# Side-chain changes in a minibinder against a HEPN domain-containing protein

Target, a HEPN domain-containing protein: MEQARKELNIAKHLLDITATLVVDPKIYSSIFEHLYKSASYCIKEFLEKEYREGNIKFLPENEDLLLGFFIENYGERFDLPEDILRKLKEMVELRAIQKESIHAGNMEKVIMITKNYKLTTLNKEKLENFKSVVEDLIEKVGKEI

Starting minibinder: GKSELKYQIGLLEKLAAKYDPKKKKVKKKGKKELKKLFMKRLKRVEKIVDKLAKNLSEEKREIVDRFLKTAEKYTKEGDFEKAIEVVDVLLDIV

A model of the two together, with the target as the first chain:
């Protein structure tokens, strides 16, 4: 959990900066990447424990696959609200969009545009929601590690 | 080049001008205001392209092209909110 909390704290710090300063639009993408890494480290540590205990036969090496596997197989175990699971799924989808898009932004948001001309927007409100999701995930999953 | 970007912007202006909100199931007043705002934004893009076209790097030309094509897609769909969002960010990066 040390790595997961470290990434969350970095994301929190960067998010607090956007409340007080005019910053580079790239900060919104960076905040999301830290939140995504935080969730990934949290779930990786849990799934490694499950693998050591013999509860699963295979441990995905890719962080996107780790999150997908957790959402599909462990969502009910932690009494995670269905809203939290849906938002975790949104984060996985947004990460895929981020990797395949060109990025541009202003002081309020970053936009991502795919090669197929699909627009996706990432703003501070969406990042605050993702932060809350990661906080809840770490709290609930961290009790089981 | 410069002439291709101006041609693309001109096509967008014609497409947006021909859009008839009465034939879409949306609020007429909101669509007319958004269309008018979008046309105003396109005029600003046209002026900036005239000023900067010889100085645009190949990388920036690719970005501008993708932005304009994305605005064209949303204009065809009548989604001027998204078309404006794309153009506003484009104006911030040029």
């Amino acid at each position: 959990m040390e790595q997961a909390r470290k990434e969350l704290n970095i994301a929190k710090h960067l998010l607090d900066i956007t409340a007080t300063l005019v910053v580079d639009p790239k900060i919104y993408s960076s905040i999301f990447e830290h939140l995504y890494k935080s969730a990934s480290y949290c779930i990786k540590e849990f799934l490694e424990k499950e693998y050591r205990e013999g509860n699963i036969k295979f441990l995905p090496e890719n962080e996107d696959l780790l999150l997908g596997f957790f959402i599909e197989n462990y969502g009910e175990r932690f009494d995670l609200p269905e809203d939290i699971l849906r938002k975790l799924k949104e984060m996985v989808e947004l990460r895929a969009i981020q990797k395949e898009s060109i990025h541009a932004g202003n002081m309020e948001k970053v936009i991502m545009i795919t090669k197929n001309y699909k627009l996706t927007t990432l703003n501070k409100e969406k990042l605050e929601n993702f932060k809350s999701v990661v906080e809840d995930l770490i709290e609930k999953v961290g009790k089981e590690i | 080049g410069k002439s291709e970007l101006k041609y693309q912007i001109g096509l967008l202006e014609k497409l947006a001008a021909k859009y008839d909100p009465k034939k879409k199931k949306v609020k007429k007043k909101g669509k007319k205001e958004l269309k008018k705002l979008f046309m105003k934004r396109l005029k600003r893009v046209e002026k900036i392209v005239d000023k900067l076209a010889k100085n645009l790097s190949e990388e920036k030309r690719e970005i501008v092209d993708r932005f304009l094509k994305t605005a064209e897609k949303y204009t065809k769909e009548g989604d001027f909110e998204k078309a404006i969002e794309v153009v506003d960010v484009l104006l911030d990066i040029v």

The site is a set of target strands offering a nonpolar patch (I102, A104, I111, I113, Y117 and L119), polar side chains (N106, K109 and T121) and accessible backbone. The binder meets it with helices 3 and 4. The binder has 94 residues, so every residue numbered above 100 is the target's, and every change is in the binder. Nothing here is measured: structures and effects on binding are all model predictions.

## Helix 3 and the nonpolar patch

Variant 1 changes R to L at position 66, F to Y at 67, T to V at 70 and I to L at 93. The original residues cover much of the patch, including A104, I113 and Y117. With these changes present, the binder's hold is predicted to loosen greatly. No reliable bound arrangement emerges, and no single change can be blamed. The starting design remains the running best.

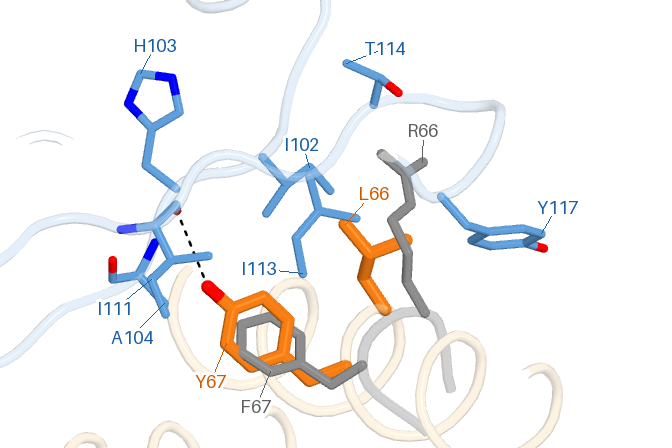
R to L at 66 and F to Y at 67 near I102, I111 and I113, with old side chains gray, new ones orange and target residues blue. In every panel, a dashed line is a polar contact in that particular model; the description keeps to bonds found in a majority of the models.

Variant 2 changes R to V at position 66. The arginine lies against I102, I113, T114, K115 and Y117 and hydrogen-bonds to the I113 backbone. By prediction, this variant should bind more tightly than the running best, and it takes over. Valine keeps only I102, I113 and Y117, while binder E85 loses its salt bridge to K109. A compact nonpolar group may suit this spot better than a long, charged one.

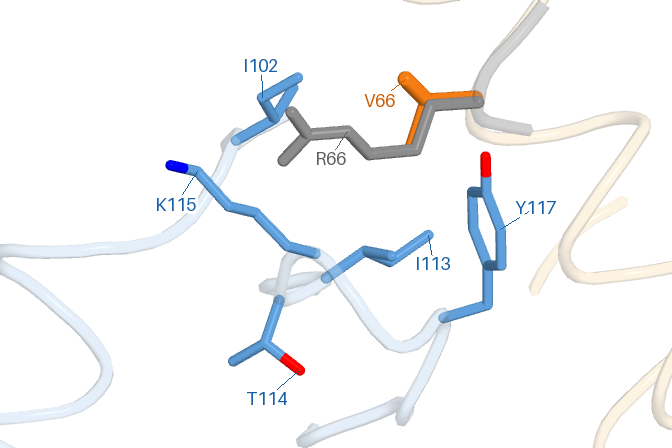
R to V at 66, with target I102, I113 and Y117.

Variant 3 changes G to S at position 1, a loop residue with no lasting target contact. Relative to the running best, it is predicted to bind about the same and is not kept. Serine makes no lasting contact either.

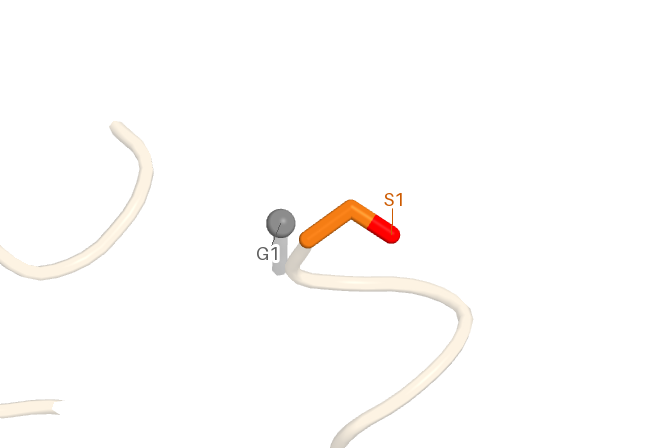
G to S at 1, with no target residue near enough to draw.

Variant 4 changes I to Y at position 63, F to R at 67, T to I at 70 and Y to V at 74. These residues span the patch from I102 to L119. Judged against the running best, the modelled hold is far looser. The binder has no dependable placement. A charge facing A104, I111 and I113 could be costly, though its effect is not isolated.

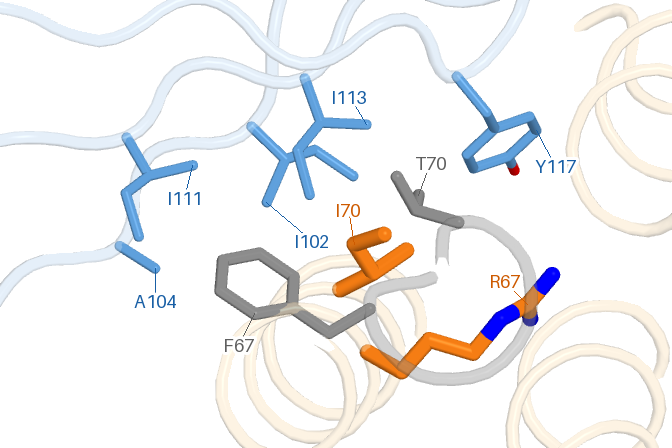
F to R at 67 and T to I at 70, with target A104, I111, I113 and Y117.

Variant 5 changes F to L at position 67, where the ring rests on A104, I111 and I113. Predicted binding after this change: essentially unchanged, so F67 stays. Leucine only grazes those residues, and binder I63 and I93 lose their contacts. Binder E85 gains a backbone hydrogen bond with K109, which may compensate.

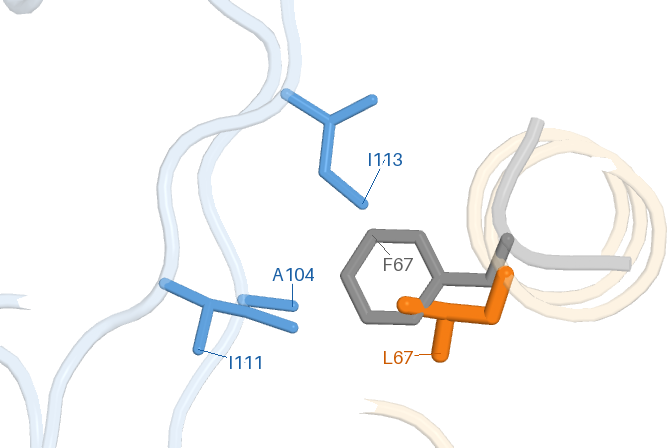
F to L at 67, with target A104, I111 and I113.

Variant 6 changes T to A at position 70, which touches I113 and Y117. With alanine present, the hold is expected to stay about level, and T70 is retained. Alanine still reaches I113, though binder K73 loses its hydrogen bond and K82 leaves L119. The threonine hydroxyl appears dispensable.

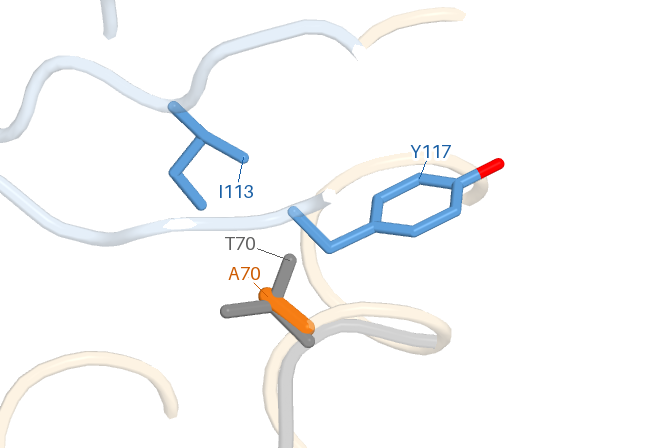
T to A at 70, with target I113 and Y117.

## Around target Y117 and across to helix 4

Variant 7 changes K to E at position 69, E to K at 85, D to Q at 92 and I to L at 93. K69 touches Y117, E85 and D92 hydrogen-bond to T121 and N106 respectively, and I93 meets A104. The variant is expected to bind far less tightly than the running best. Its placement is uncertain. The charge reversals may contribute, particularly a lysine near target K109.

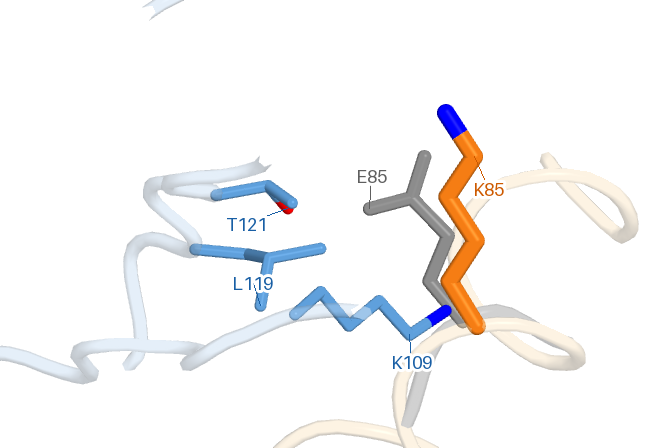
E to K at 85, overlaid on the earlier design's pose, with target K109, L119 and T121.

Variant 8 changes K to Y at position 73. The lysine lies along Y117 and hydrogen-bonds to its backbone. Relative to the running best, predicted binding is worse. Tyrosine hardly reaches Y117 and loses the bond, suggesting that a rigid ring cannot replace the flexible donor.

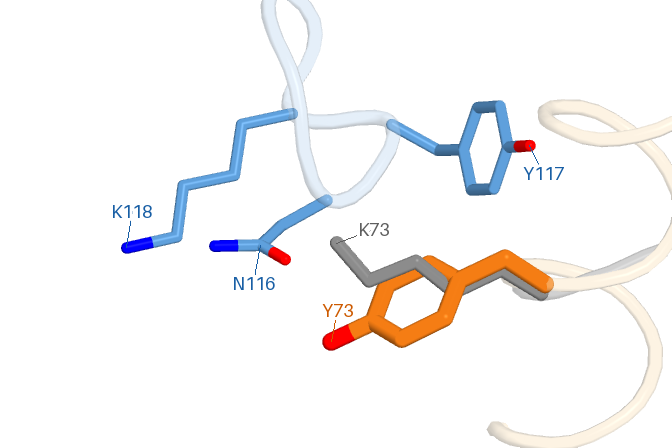
K to Y at 73, with target N116, Y117 and K118.

Variant 9 changes I to T at position 63, T to N at 70, Y to L at 74 and V to L at 89. The helix 3 residues touch I102, I113, Y117 and L119, while V89 sits on A104, G105 and I111. Against the running best, the computed hold is much looser. No clear complex forms in the model. Loss of the tyrosine's hydrogen bond and crowding at 89 are both possible causes.

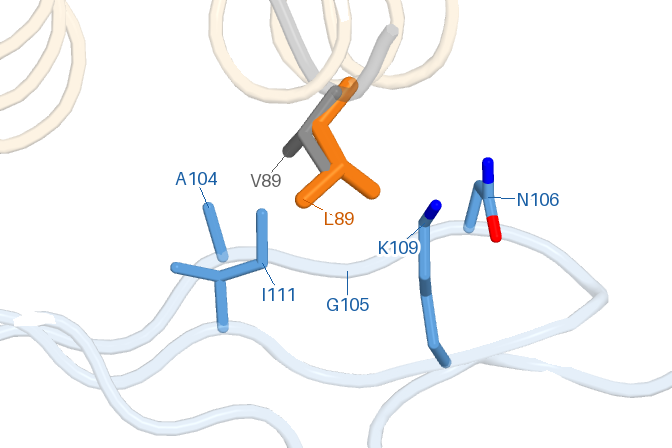
V to L at 89, with target A104, G105 and I111.

Variant 10 changes K to G at position 69, another neighbor of Y117. Predicted binding after this change: sharply reduced. No trustworthy pose remains. Glycine removes the side chain that meets Y117 and tends to destabilize helices, and either effect could be responsible.

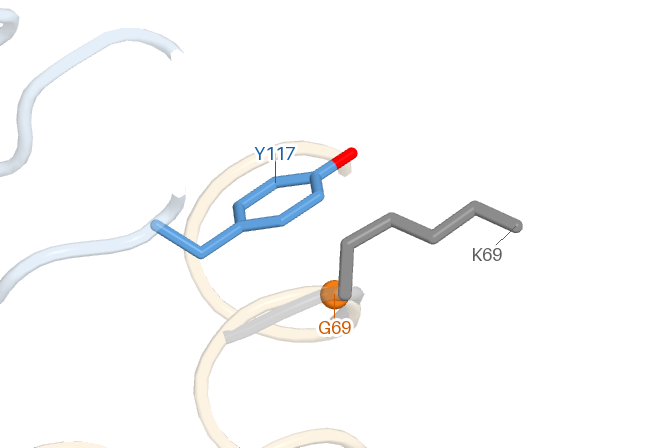
K to G at 69, with target Y117.

## The end of helix 4 and target A104 to N106

Variant 11 changes V to N at position 26, a loop site without steady target contact, and D to N at 92, which hydrogen-bonds to N106. Provided both are present, the hold is predicted to tighten, and both carry forward. N92 bonds to the G105 backbone while still touching N106. Binder E85 regains its K109 salt bridge, and E62 meets I102. Unlike aspartate, an amide can donate a hydrogen bond to a backbone carbonyl, which may help, but neither change is tested alone.

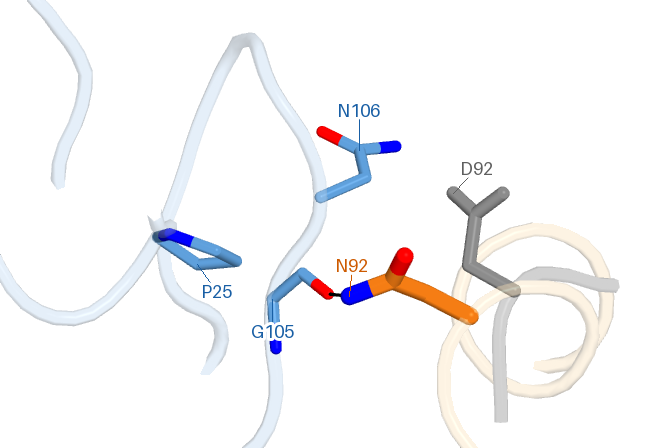
D to N at 92, with target P25, G105 and N106.

Variant 12 changes I to T at position 93, which rests on A104. In the model it should bind more tightly, and it becomes the running best. Threonine only brushes A104, while binder F67 gains I102 and H103. The smaller side chain may let the neighboring helix settle closer.

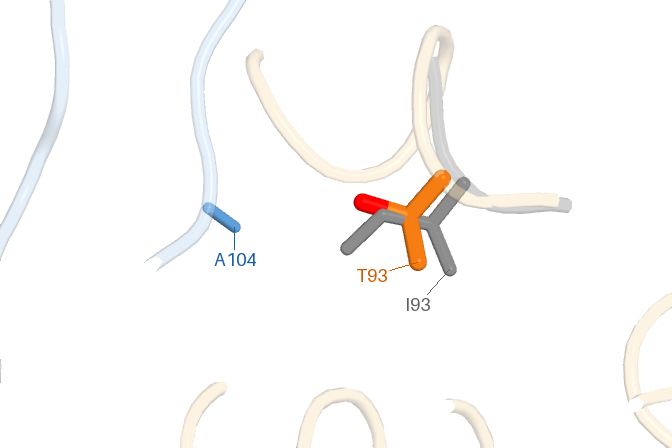
I to T at 93, with target A104.

## Where both helices meet the strands

Variant 13 changes E to K at position 62, F to L at 67, E to Q at 85 and V to I at 86. E62 touches I102, F67 spreads across the patch, E85 pairs with K109 and T121, and V86 skims I111, I113 and L119. Relative to the running best, it is predicted to bind better, and all four changes are kept.

I86 now sits against the residues that valine skimmed. Q85 trades the salt bridge for a backbone hydrogen bond with K109, keeps T121 and touches L119. L67 meets only A104, and K62 has no steady contact. Binder K73 and D88 gain backbone hydrogen bonds with Y117 and N106 respectively. Fuller packing and backbone bonding plausibly help, but the credit belongs to the set.

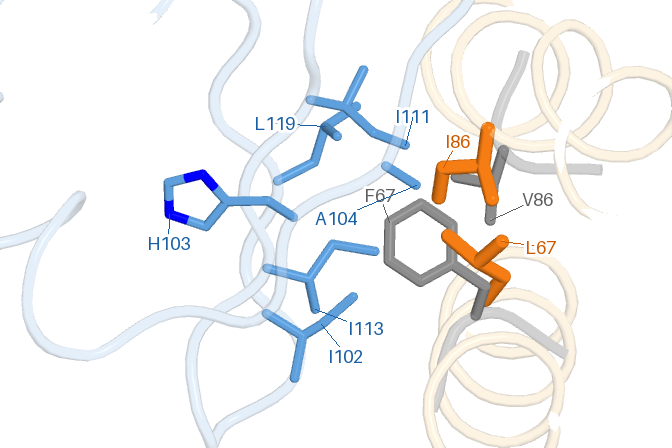
F to L at 67 and V to I at 86, with target A104, I111, I113 and L119.

Variant 14 restores starting residues: V to R at position 66, L to F at 67, I to V at 86 and T to I at 93. The first three cover the nonpolar patch, and T93 grazes A104. Judged against the running best, the predicted hold is far looser. R66 and F67 recover broad contacts, but V86 keeps only I113, and binder Q85 loses its K109 bond and L119 contact. Extra contact on helix 3 apparently cannot offset poorer seating of helix 4.

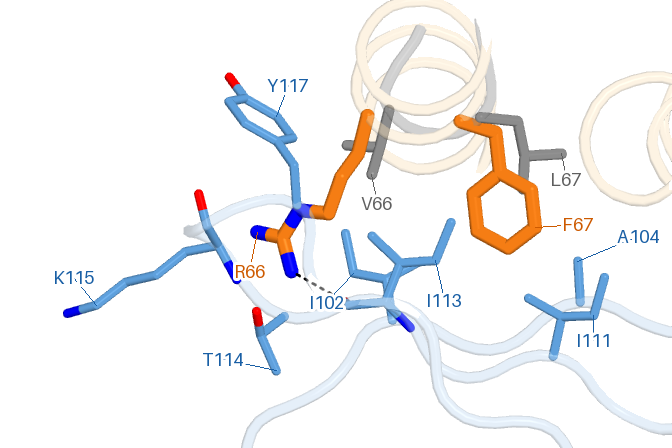
V to R at 66 and L to F at 67, with target I102, A104, I113 and Y117.

Variant 15 changes Y to R at position 74, where tyrosine lies on L119 and bonds to its backbone. Computed binding after this change: greatly reduced. Arginine bonds to the Y117 backbone instead, binder K73 loses its own bond there, and I86 leaves I113. The ring's combination of packing and bonding at L119 seems important.

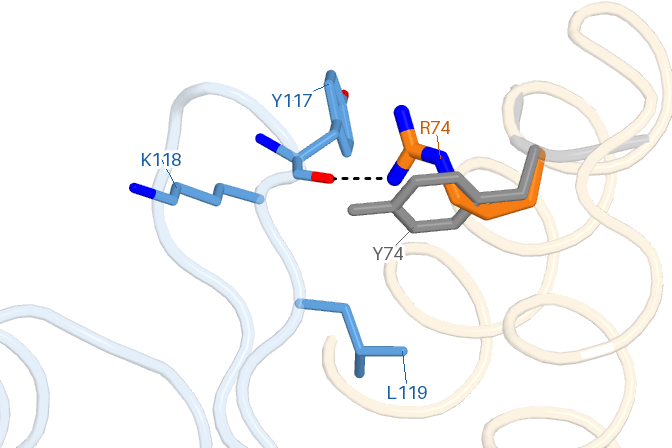
Y to R at 74, with target Y117, K118 and L119.

Variant 16 changes T to R at position 70, against I113 and Y117. With arginine present, the hold is predicted to loosen severely. The model cannot place the binder reliably. Since alanine is tolerated here in an earlier background, bulk or buried charge is the likely problem.

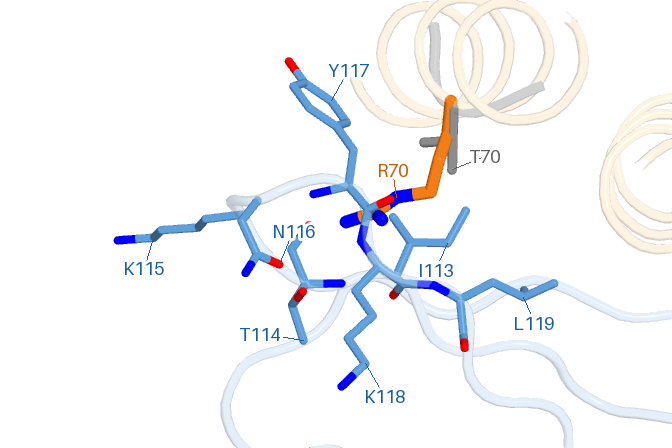
T to R at 70, overlaid on the earlier design's pose, with target I113, Y117 and L119.

Variant 17 changes L to V at position 67, which touches A104, and Q to M at 85, which bonds with K109 and T121. It is expected to bind much less tightly than the running best. V67 scarcely meets I113, M85 touches K109 and T121 without hydrogen bonds, and binder T70 shifts from I113 to L119. Lost polar bonds and altered packing may both contribute.

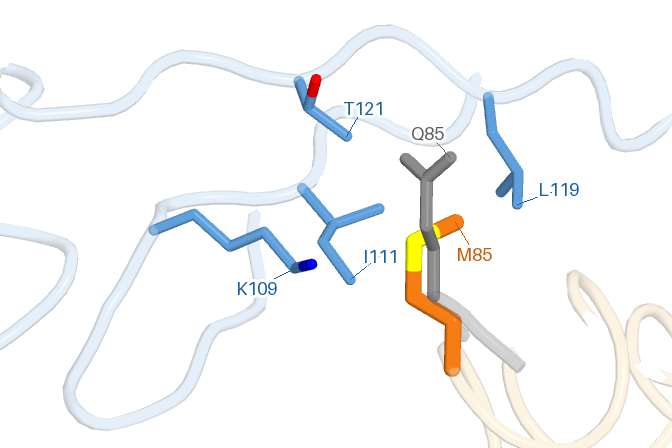
Q to M at 85, with target K109, I111, L119 and T121.

Variant 18 changes Q to H at position 85, I to V at 86, D to T at 88 and N to D at 92. I86 fills the patch, and the others bond with G105, N106, K109 and T121, including a salt bridge from D88 to K109. Relative to the running best, predicted binding is far worse. H85 makes only glancing contact, V86 keeps just L119, T88 hydrogen-bonds to K109, and D92 lacks the G105 bond. The cost probably reflects several of these losses together.

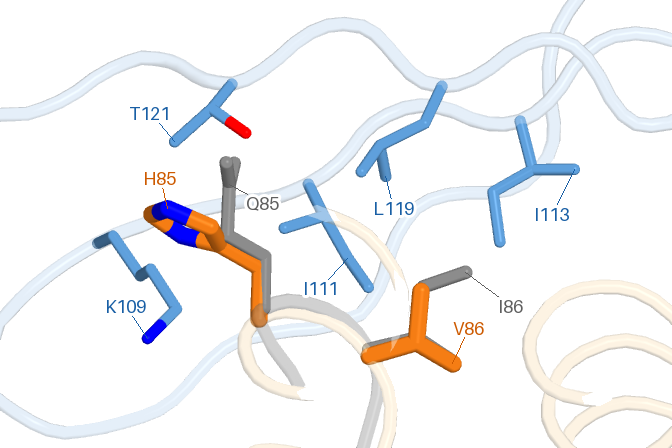
Q to H at 85 and I to V at 86, with target K109, I111, L119 and T121.

## The whole interface

The best design overall is variant 13: GKSELKYQIGLLEKLAAKYDPKKKKNKKKGKKELKKLFMKRLKRVEKIVDKLAKNLSEEKRKIVDVLLKTAEKYTKEGDFEKAIQIVDVLLNTV

It differs from the start by N26, K62, V66, L67, Q85, I86, N92 and T93. It is predicted to bind far better, with a confidently modelled interface.

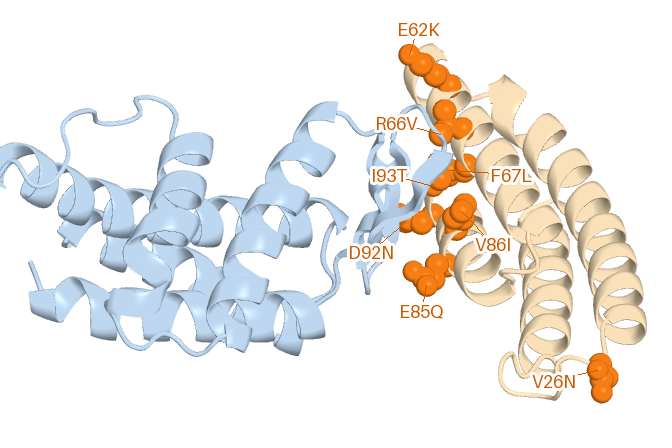
The final complex, with the target pale blue, the binder pale orange and side chains that differ from the start as orange spheres.

On helix 3, the predictions favor a compact nonpolar valine at 66 against I102, I113 and Y117, and a small residue at 70. They favor lysines at 69 and 73 along Y117, and tyrosine at 74 to cover L119 and bond to its backbone. Position 67 accepts leucine or phenylalanine.

On helix 4, they favor threonine over isoleucine at 93. The best design also has I86 and V89 on the nonpolar patch, with Q85, D88 and N92 hydrogen-bonding to the strands, although the evidence for these comes only from combined changes.

The predictions argue against arginine at 66, 70 or 74, glycine at 69, tyrosine at 73, and combinations that strip hydrogen bonds from helix 4. More contact from one side chain is not always a gain: at 66 and 93, the residue that touches less of the target gives better predicted binding.